The target was the co-chaperone protein HscB homolog from Candidatus Berkiella cookevillensis.

Target sequence: MKMSNNSIFDKDYFEIFGLNRQFKQDPVEIRKQYLRLQSNFHPDNFANHSSYEKQYFLQLSTLINDAYQILMSPLKRAQYLFAHLMQTKVVDSPDENISNSSHTAFLIEQMSLREEIESLKSKPNSQILAELKNKISEMQLQYEQALTHSFEQLMSEKSQEKQQKNIIQQEIERLIFELQFYLKLDEELKNI

Starting minibinder sequence: MKKKKIKRVIKLVDLLWWLFGDEFEEKREDYIRSGSPEAKRKLERFKRRFFKLARAFIKAFLQ

Predicted complex (target, then binder):
Amino acid sequence: MKMSNNSIFDKDYFEIFGLNRQFKQDPVEIRKQYLRLQSNFHPDNFANHSSYEKQYFLQLSTLINDAYQILMSPLKRAQYLFAHLMQTKVVDSPDENISNSSHTAFLIEQMSLREEIESLKSKPNSQILAELKNKISEMQLQYEQALTHSFEQLMSEKSQEKQQKNIIQQEIERLIFELQFYLKLDEELKNI
Amino acid sequence: MKKKKIKRVIKLVDLLWWLFGDEFEEKREDYIRSGSPEAKRKLERFKRRFFKLARAFIKAFLQ
């Protein structure tokens, strides 16, 4: 049986980076903490001549890089934070099923946006491309702001009732699901 | 006849594959490369979630 301790491998990514466990983060601060942690494993730190010490530093380097990739991406950060909160607080919600009649308008909009991108691939237009990029960026910002709000609600003491937590959980799941579409659209726009 | 609804369902399926297709291929390649039971479980879990979402969306679009 493994005893819990203060090993870096027992910490979540926010703890490893010395960040508050919350969705809203400053990318500049995340990068600063990454560089601080990375400096601890500089080649000049050769106190580890044993194979066990070398393997330990390799594992740490991998962990820090993985954490950095997760924390820097708003989508991956939301998924990570949500998974951690669900393991301790939000359980067995009967509606991990997405009720999809409420998504019909969203999906029709996504179909329209994707068709617009395909049109730009065959008939390039720099003004239309710039306008579409701006629209997609504005939507991403709105989803990030909504995720910030919803995570603050989930983590507050006011969300103690199971029914209230379930509603907030479903909203976070919806926001994560829908944000993925805009991120994919953004990727497609970069390849035009 | 409901040809327009069928066309909408086809577009919906294409949209879902456009979004999730890369993740599917990544998980499938992970299983092919490793052969591990864990990679297989992750692939099967993804498939179940994907088909559950697709069925729910198709039902909503056919109504």
């Amino acid at each position: 049986m493994k005893m819990s301790n203060n090993s870096i491998f027992d910490k979540d990514y926010f703890e490893i980076f010395g960040l508050n466990r919350q969705f809203k983060q400053d990318p500049v601060e995340i990068r600063k903490q990454y560089l601080r942690l990375q400096s601890n494993f500089h080649p000049d730190n050769f106190a580890n001549h044993s194979s066990y010490e070398k393997q330990y530093f390799l594992q740490l380097s991998t962990l820090i890089n993985d954490a950095y990739q997760i924390l820097m991406s708003p989508l991956k950060r939301a998924q990570y934070l949500f998974a951690h909160l669900m393991q301790t607080k939000v359980v067995d919600s009967p509606d991990e099923n997405i009720s999809n009649s409420s998504h019909t308008a969203f999906l029709i909009e996504q179909m329209s946006l994707r068709e617009e991108i395909e049109s730009l691939k065959s008939k390039p237009n720099s003004q239309i491309l710039a306008e579409l990029k701006n629209k997609i960026s504005e939507m991403q910002l709105q989803y990030e702001q909504a995720l910030t709000h919803s995570f603050e609600q989930l983590m507050s003491e006011k969300s103690q009732e199971k029914q209230q937590k379930n509603i907030i959980q479903q909203e976070i799941e919806r926001l994560i699901f829908e944000l993925q579409f805009y991120l994919k659209l953004d990727e497609e726009l970069k390849n035009i | 006849m409901k040809k327009k609804k069928i066309k909408r369902v086809i577009k919906l399926v294409d949209l879902l594959w456009w979004l999730f297709g890369d993740e599917f291929e990544e998980k499938r390649e992970d299983y092919i490369r490793s052969g591990s039971p864990e990679a297989k479980r992750k692939l099967e879990r993804f498939k179940r979630r994907f088909f559950k979402l697709a069925r729910a969306f198709i039902k909503a679009f056919l109504q």

All structures and binding outcomes described here were computational predictions, and none was measured.

The first candidate carried K11R, L12K and F61I. In the starting binder, which served as the template, K11 formed a salt bridge with target E115, L12 lay against target M111, and F61 covered target T104, L107, I108 and M111. The calculation strongly disfavored the candidate and gave no reliable pose. Adding a charge and shrinking a side chain beside the same nonpolar patch may both have been costly, but the replacements could not be separated.

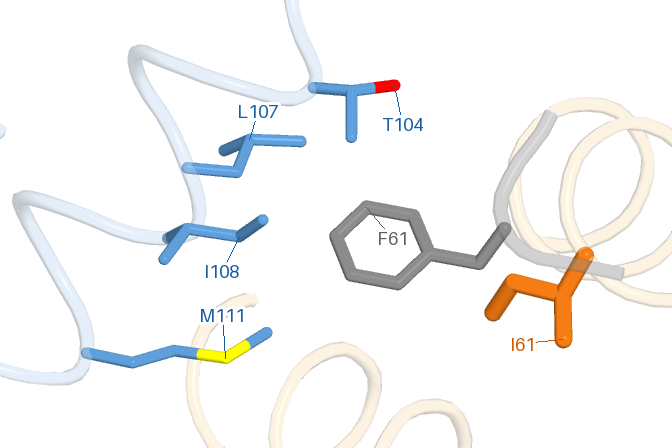
F61I near target T104, L107, I108 and M111, with the variant laid onto the earlier pose and the old side chain in gray, the new one in orange and target residues in blue. Dashes in these pictures mark polar contacts in a single prediction; the description keeps to bonds found in a majority of the models.

D22Y replaced an aspartate on the binder's first helix that paired with target K184. The predicted effect was strongly negative, and the binder's position became uncertain. Tyrosine is bulky and uncharged, so loss of the salt bridge, crowding or both could have been responsible.

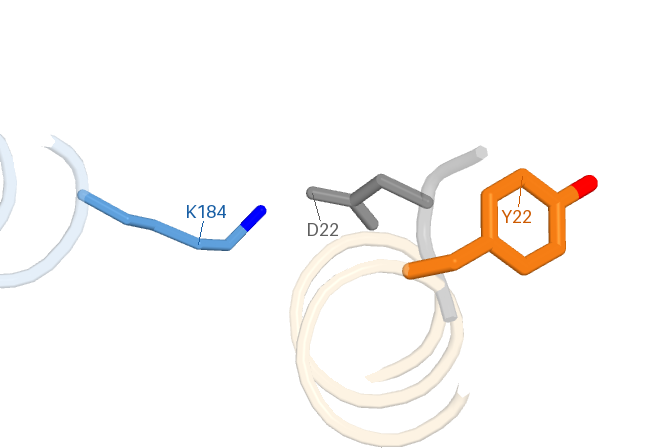
D22Y beside target K184.

L12V and L15Y altered neighboring first-helix leucines, L12 resting on target M111 and L15 on target Q110, M111 and F181. This candidate ranked far worse and could not be placed with confidence. Valine shortens the reach at one position while tyrosine adds bulk and a hydroxyl at the other, and either might have spoiled the fit around M111.

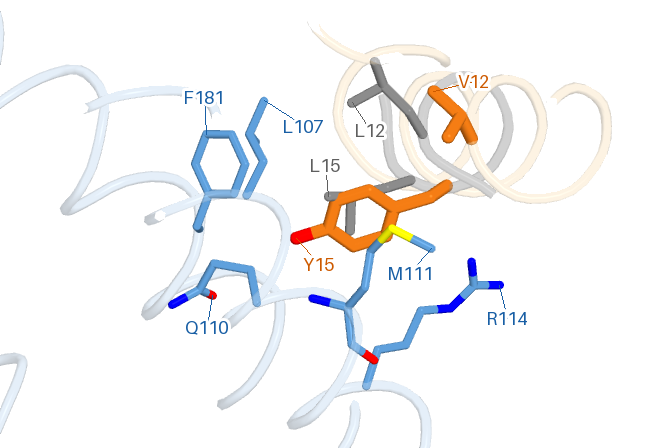
L15Y and L12V with target L107, Q110, M111, R114 and F181.

D22N was combined with F57T. D22 had supplied the charge opposite target K184, and F57, on the second helix, had contacted target N100, H103, L107 and F177. The pair underperformed in silico, with no dependable pose. Asparagine keeps roughly the size of aspartate without its charge, so the result was consistent with a useful salt bridge, although threonine could also have contributed.

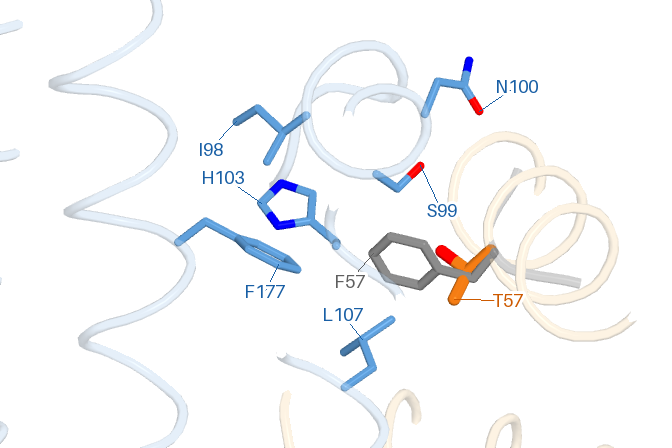
F57T with target I98, S99, N100, H103, L107 and F177.

Another candidate combined K11I, K52Q and L53M. K11 paired with target E115, K52 had no persistent partner, and L53 touched target I98. It was a much poorer predicted binder, and its binding mode was unresolved. Isoleucine cannot pair with glutamate, which offered one possible cause among the three replacements.

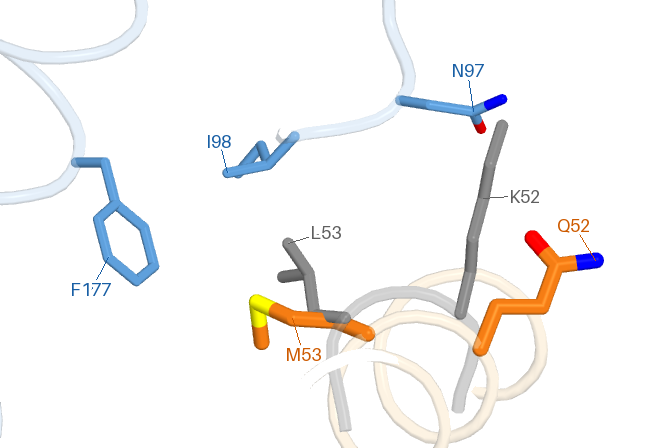
L53M and K52Q near target N97, I98 and F177, with the variant laid onto the earlier pose.

A56V and F61I changed second-helix residues that lay against target N100 and the target patch of T104, L107, I108 and M111, respectively. The candidate ranked worse, again without a trustworthy pose. Both new residues are β-branched and less suited to a helix, and isoleucine offers less surface than phenylalanine.

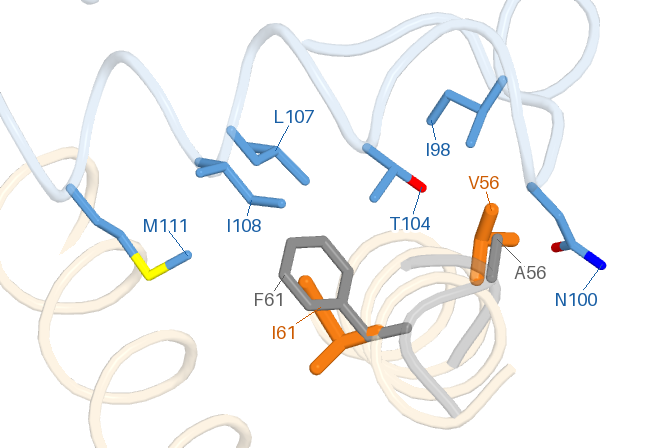
F61I and A56V with target I98, N100, T104, L107, I108 and M111.

L19V shortened a side chain that contacted target Q180, F181 and K184, while F51D put a charge at a position with no lasting target contact. The calculation favored this candidate, and it became the template. V19 kept the same partners as the pose shifted. Binder L12 moved from target M111 to L107, L16 reached target F181, and F20 gained target Q180, although W18 lost its hydrogen bond to target E188. A smaller residue may have let the first helix settle more closely, but an indirect contribution from D51 could not be excluded.

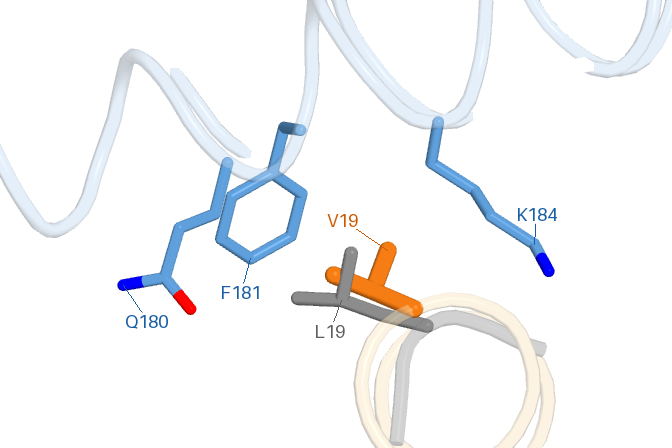
L19V with target Q180, F181 and K184.

F20L was paired with R41Q. F20 lay on target F177, Q180 and F181, whereas R41 made no regular contact. The ranking was essentially unchanged, and the template was kept. L20 only grazed target F177 and Q180, and binder F57 also lost F177. The thinner contacts did not explain the neutral outcome, which suggested that the ring at position 20 was dispensable in this combination.

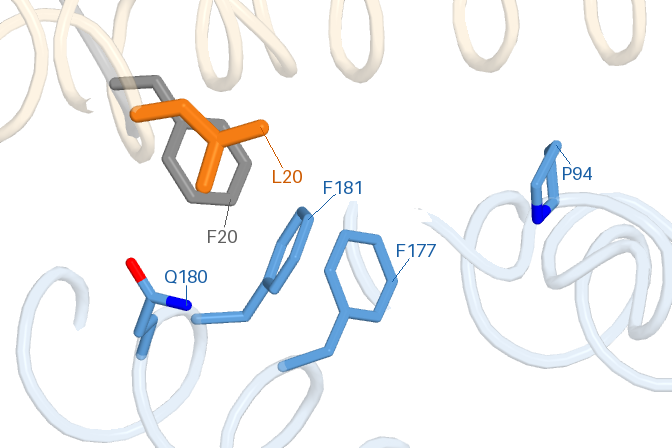
F20L with target P94, F177, Q180 and F181.

L53P replaced the second-helix leucine that touched target I98. The predicted effect was negative. P53 retained I98 and reached target H103 in a shifted pose, while binder F57 lost target F177 and took over target T104 from binder F61. Proline lacks the backbone NH needed for helical hydrogen bonding, and the resulting distortion probably outweighed the new contact.

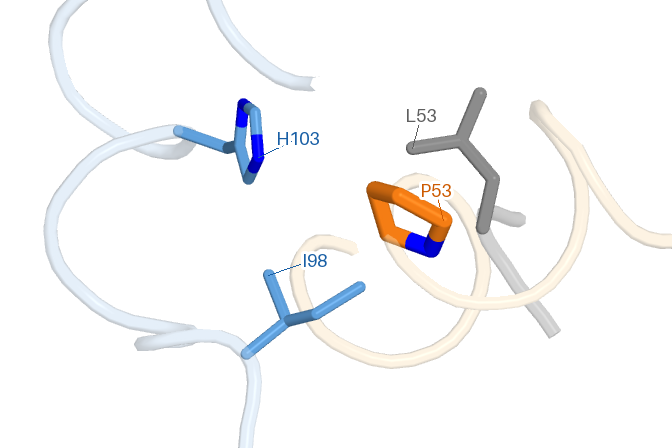
L53P with target I98 and H103, the old binder laid onto the new pose.

L53Y exchanged the same leucine, still resting on target I98, for an aromatic residue. This candidate outperformed the template in silico and replaced it. The pose shifted, and Y53 lay against target E173, R174 and F177, with a hydrogen bond to the R174 backbone. Binder K52 gained a salt bridge to target E173 and F57 gained target F106 and F181, while F61 lost target I108. Tyrosine probably suited this mixed surface by offering both a broad ring and a polar tip.

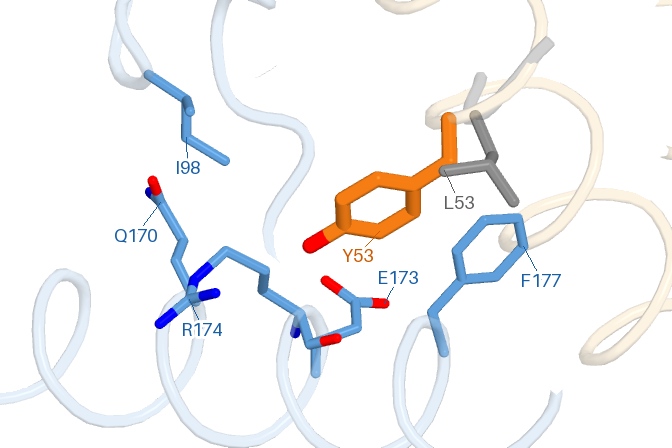
L53Y with target I98, Q170, E173, R174 and F177, the old binder laid onto the new pose.

D14S, K52S and F57N were introduced together. D14 and K52 had formed salt bridges with target R114 and E173, respectively, and F57 had contacted target H103, F106, L107, F177 and F181. The result was a better predicted binder, which became the template. S14 hydrogen-bonded to R114, S52 had no stable partner, and N57 retained only L107. In the shifted pose, binder Y53 left E173 and both contacted and hydrogen-bonded to H103, and L15 gained target Q110. Removing the ring at position 57 may have made room for Y53, though no single replacement could be credited.

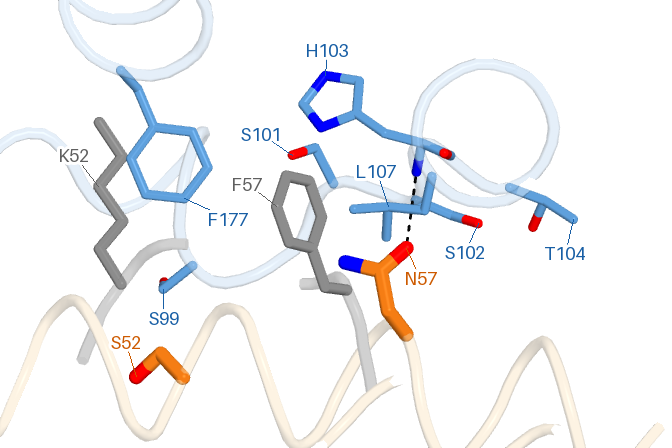
F57N and K52S with target S99, S101, S102, H103, T104, L107 and F177.

W18Y changed a first-helix tryptophan that spanned target R114, K184, L185 and E188 and had a backbone hydrogen bond with K184. It was strongly disfavored by the calculation. Y18 kept most of these partners and added a hydrogen bond to E188, but no longer touched L185. The larger indole probably covered the leucine and the aliphatic stems of the charged residues in a way that a new polar contact could not replace.

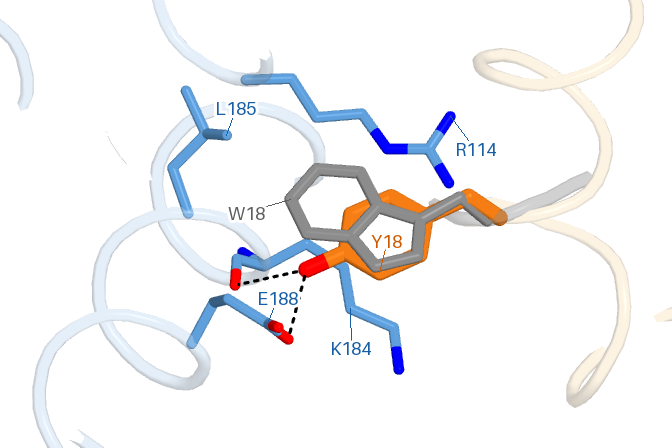
W18Y with target R114, K184, L185 and E188.

K11R, R49Y and F61I altered residues that, respectively, paired with target E115, paired with target E173, and covered target T104, L107, I108 and M111. The candidate ranked worse. R11 preserved its salt bridge and added M111, Y49 traded the E173 pairing for contact with target F177, and I61 merely brushed T104. Binder N57 gained a hydrogen bond to the T104 backbone, while Y53 lost its bond to target H103. The missing salt bridge and the uncovered nonpolar patch were both plausible causes.

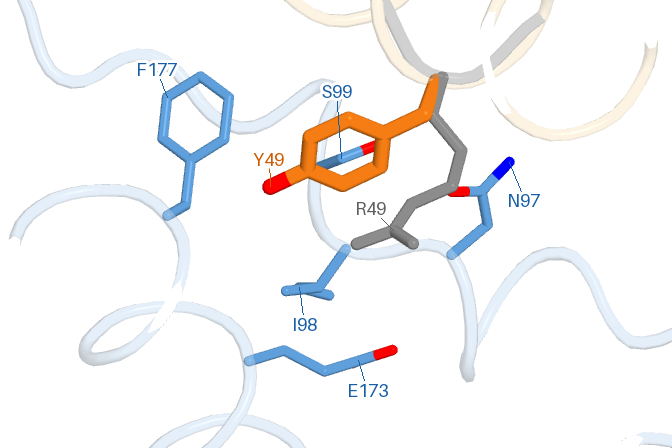
R49Y with target N97, I98, S99, E173 and F177.

F46A removed a second-helix ring that had no sustained contact with the target. It underperformed in silico. A46 was likewise uninvolved, yet binder Y53 lost its contacts with target H103 and L107, including the hydrogen bond. F46 may therefore have supported the binder's own fold and helped to position the second helix.

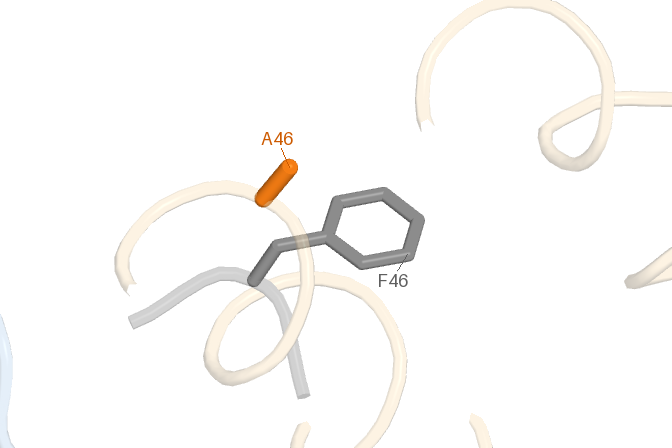
F46A, with no target residue close enough to be drawn.

K2S, at an N-terminal position without a regular target partner, was combined with F61I, at the residue covering target T104, L107, I108 and M111. This was a poorer predicted binder. I61 made only glancing contact with T104 and M111, although binder N57 gained a hydrogen bond to T104. Because S2 also stayed off the target, loss of the ring was the likelier cause, in keeping with the earlier candidates containing F61I.

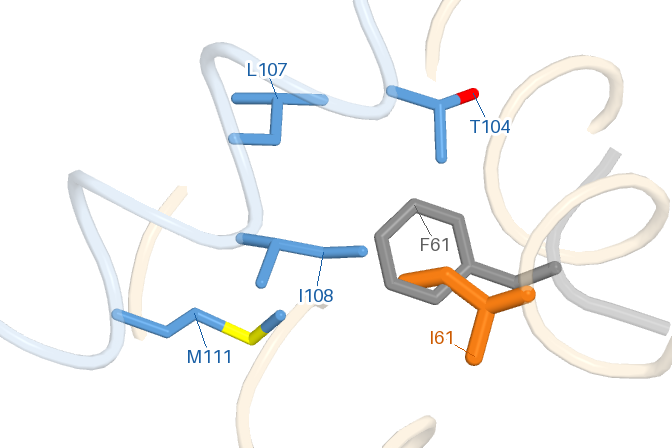
F61I with target T104, L107, I108 and M111.

S14D restored the original aspartate where serine had hydrogen-bonded to target R114. The predicted effect was neutral, and S14 stayed in the template. The salt bridge returned, while binder Y53 lost its hydrogen bond to target H103. Either polar partner seemed to satisfy R114, suggesting that the earlier three-replacement gain came mainly from position 52, position 57 or both.

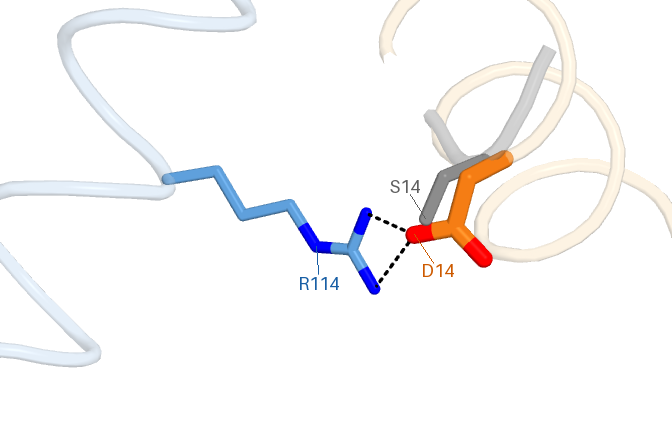
S14D beside target R114.

M1P changed the binder's first residue, which lay outside the helices and had no consistent target contact. The candidate ranked about level with the template and was not adopted. P1 also found no partner, and at the chain end proline presumably had no helix to disrupt.

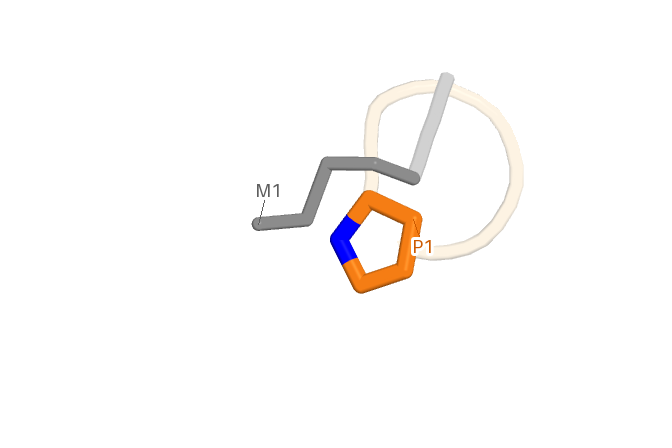
M1P, with no target residue close enough to be drawn.

R8L, E25T and A56V were made together. R8 had lightly touched target I108 and M111, E25 had no regular partner, and A56 had skimmed target S99 and N100. The calculation showed no clear preference, so the template was retained. L8 grazed M111, V56 grazed target S101, and T25 stayed off the target. Binder Y53 lost its hydrogen bond to target H103 and F61 lost target L107, without evident cost. These peripheral positions appeared tolerant, at least in combination.

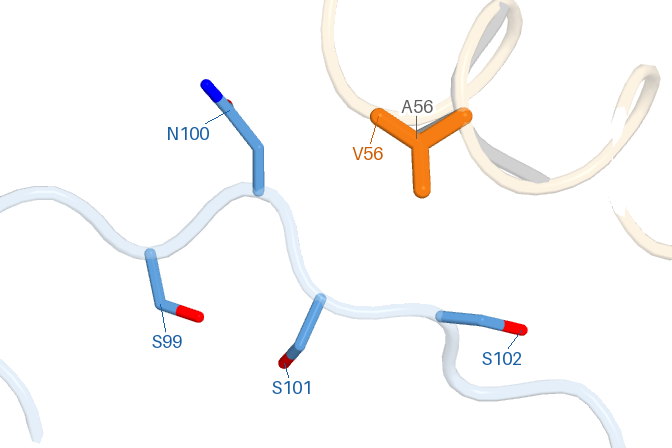
A56V with target S99, N100, S101 and S102.

The best design overall carried D14S, L19V, F51D, K52S, L53Y and F57N. It ranked far better than the starting binder, and its interface was predicted with confidence.

Final minibinder sequence: MKKKKIKRVIKLVSLLWWVFGDEFEEKREDYIRSGSPEAKRKLERFKRRFDSYARANIKAFLQ

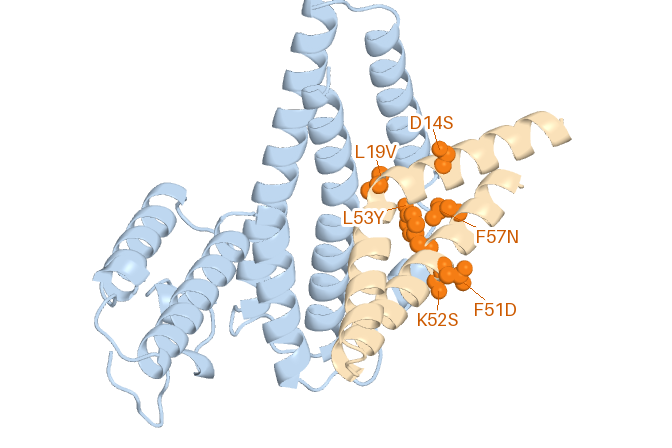
The whole final complex, with the target in pale blue, the binder in pale orange and side chains that differ from the start as orange spheres.

Overall, the predictions favored large aromatic residues at three binder positions: tryptophan at 18 over target R114, K184, L185 and E188; tyrosine at 53 against target I98, H103, L107 and F177; and phenylalanine at 61 over target T104, L107, I108 and M111. Between them, nonpolar L12, L15, L16, V19 and F20 covered target L107, M111, F177 and F181, with leucine tolerated at 20 in the one combination tried. The small polar N57 was compatible with Y53 beside it.

At the rim, the favored design paired binder D22 with target K184, K11 with target E115 and R49 with target E173, although only D22 was replaced on its own. Serine and aspartate served about equally opposite target R114, and the Y53 hydrogen bond to target H103 could be lost without a clear penalty. The calculations argued against smaller side chains at 18 and probably 61, an uncharged residue at 22, proline at 53, and removal of the F46 ring, which seemed to support the interface from within the binder.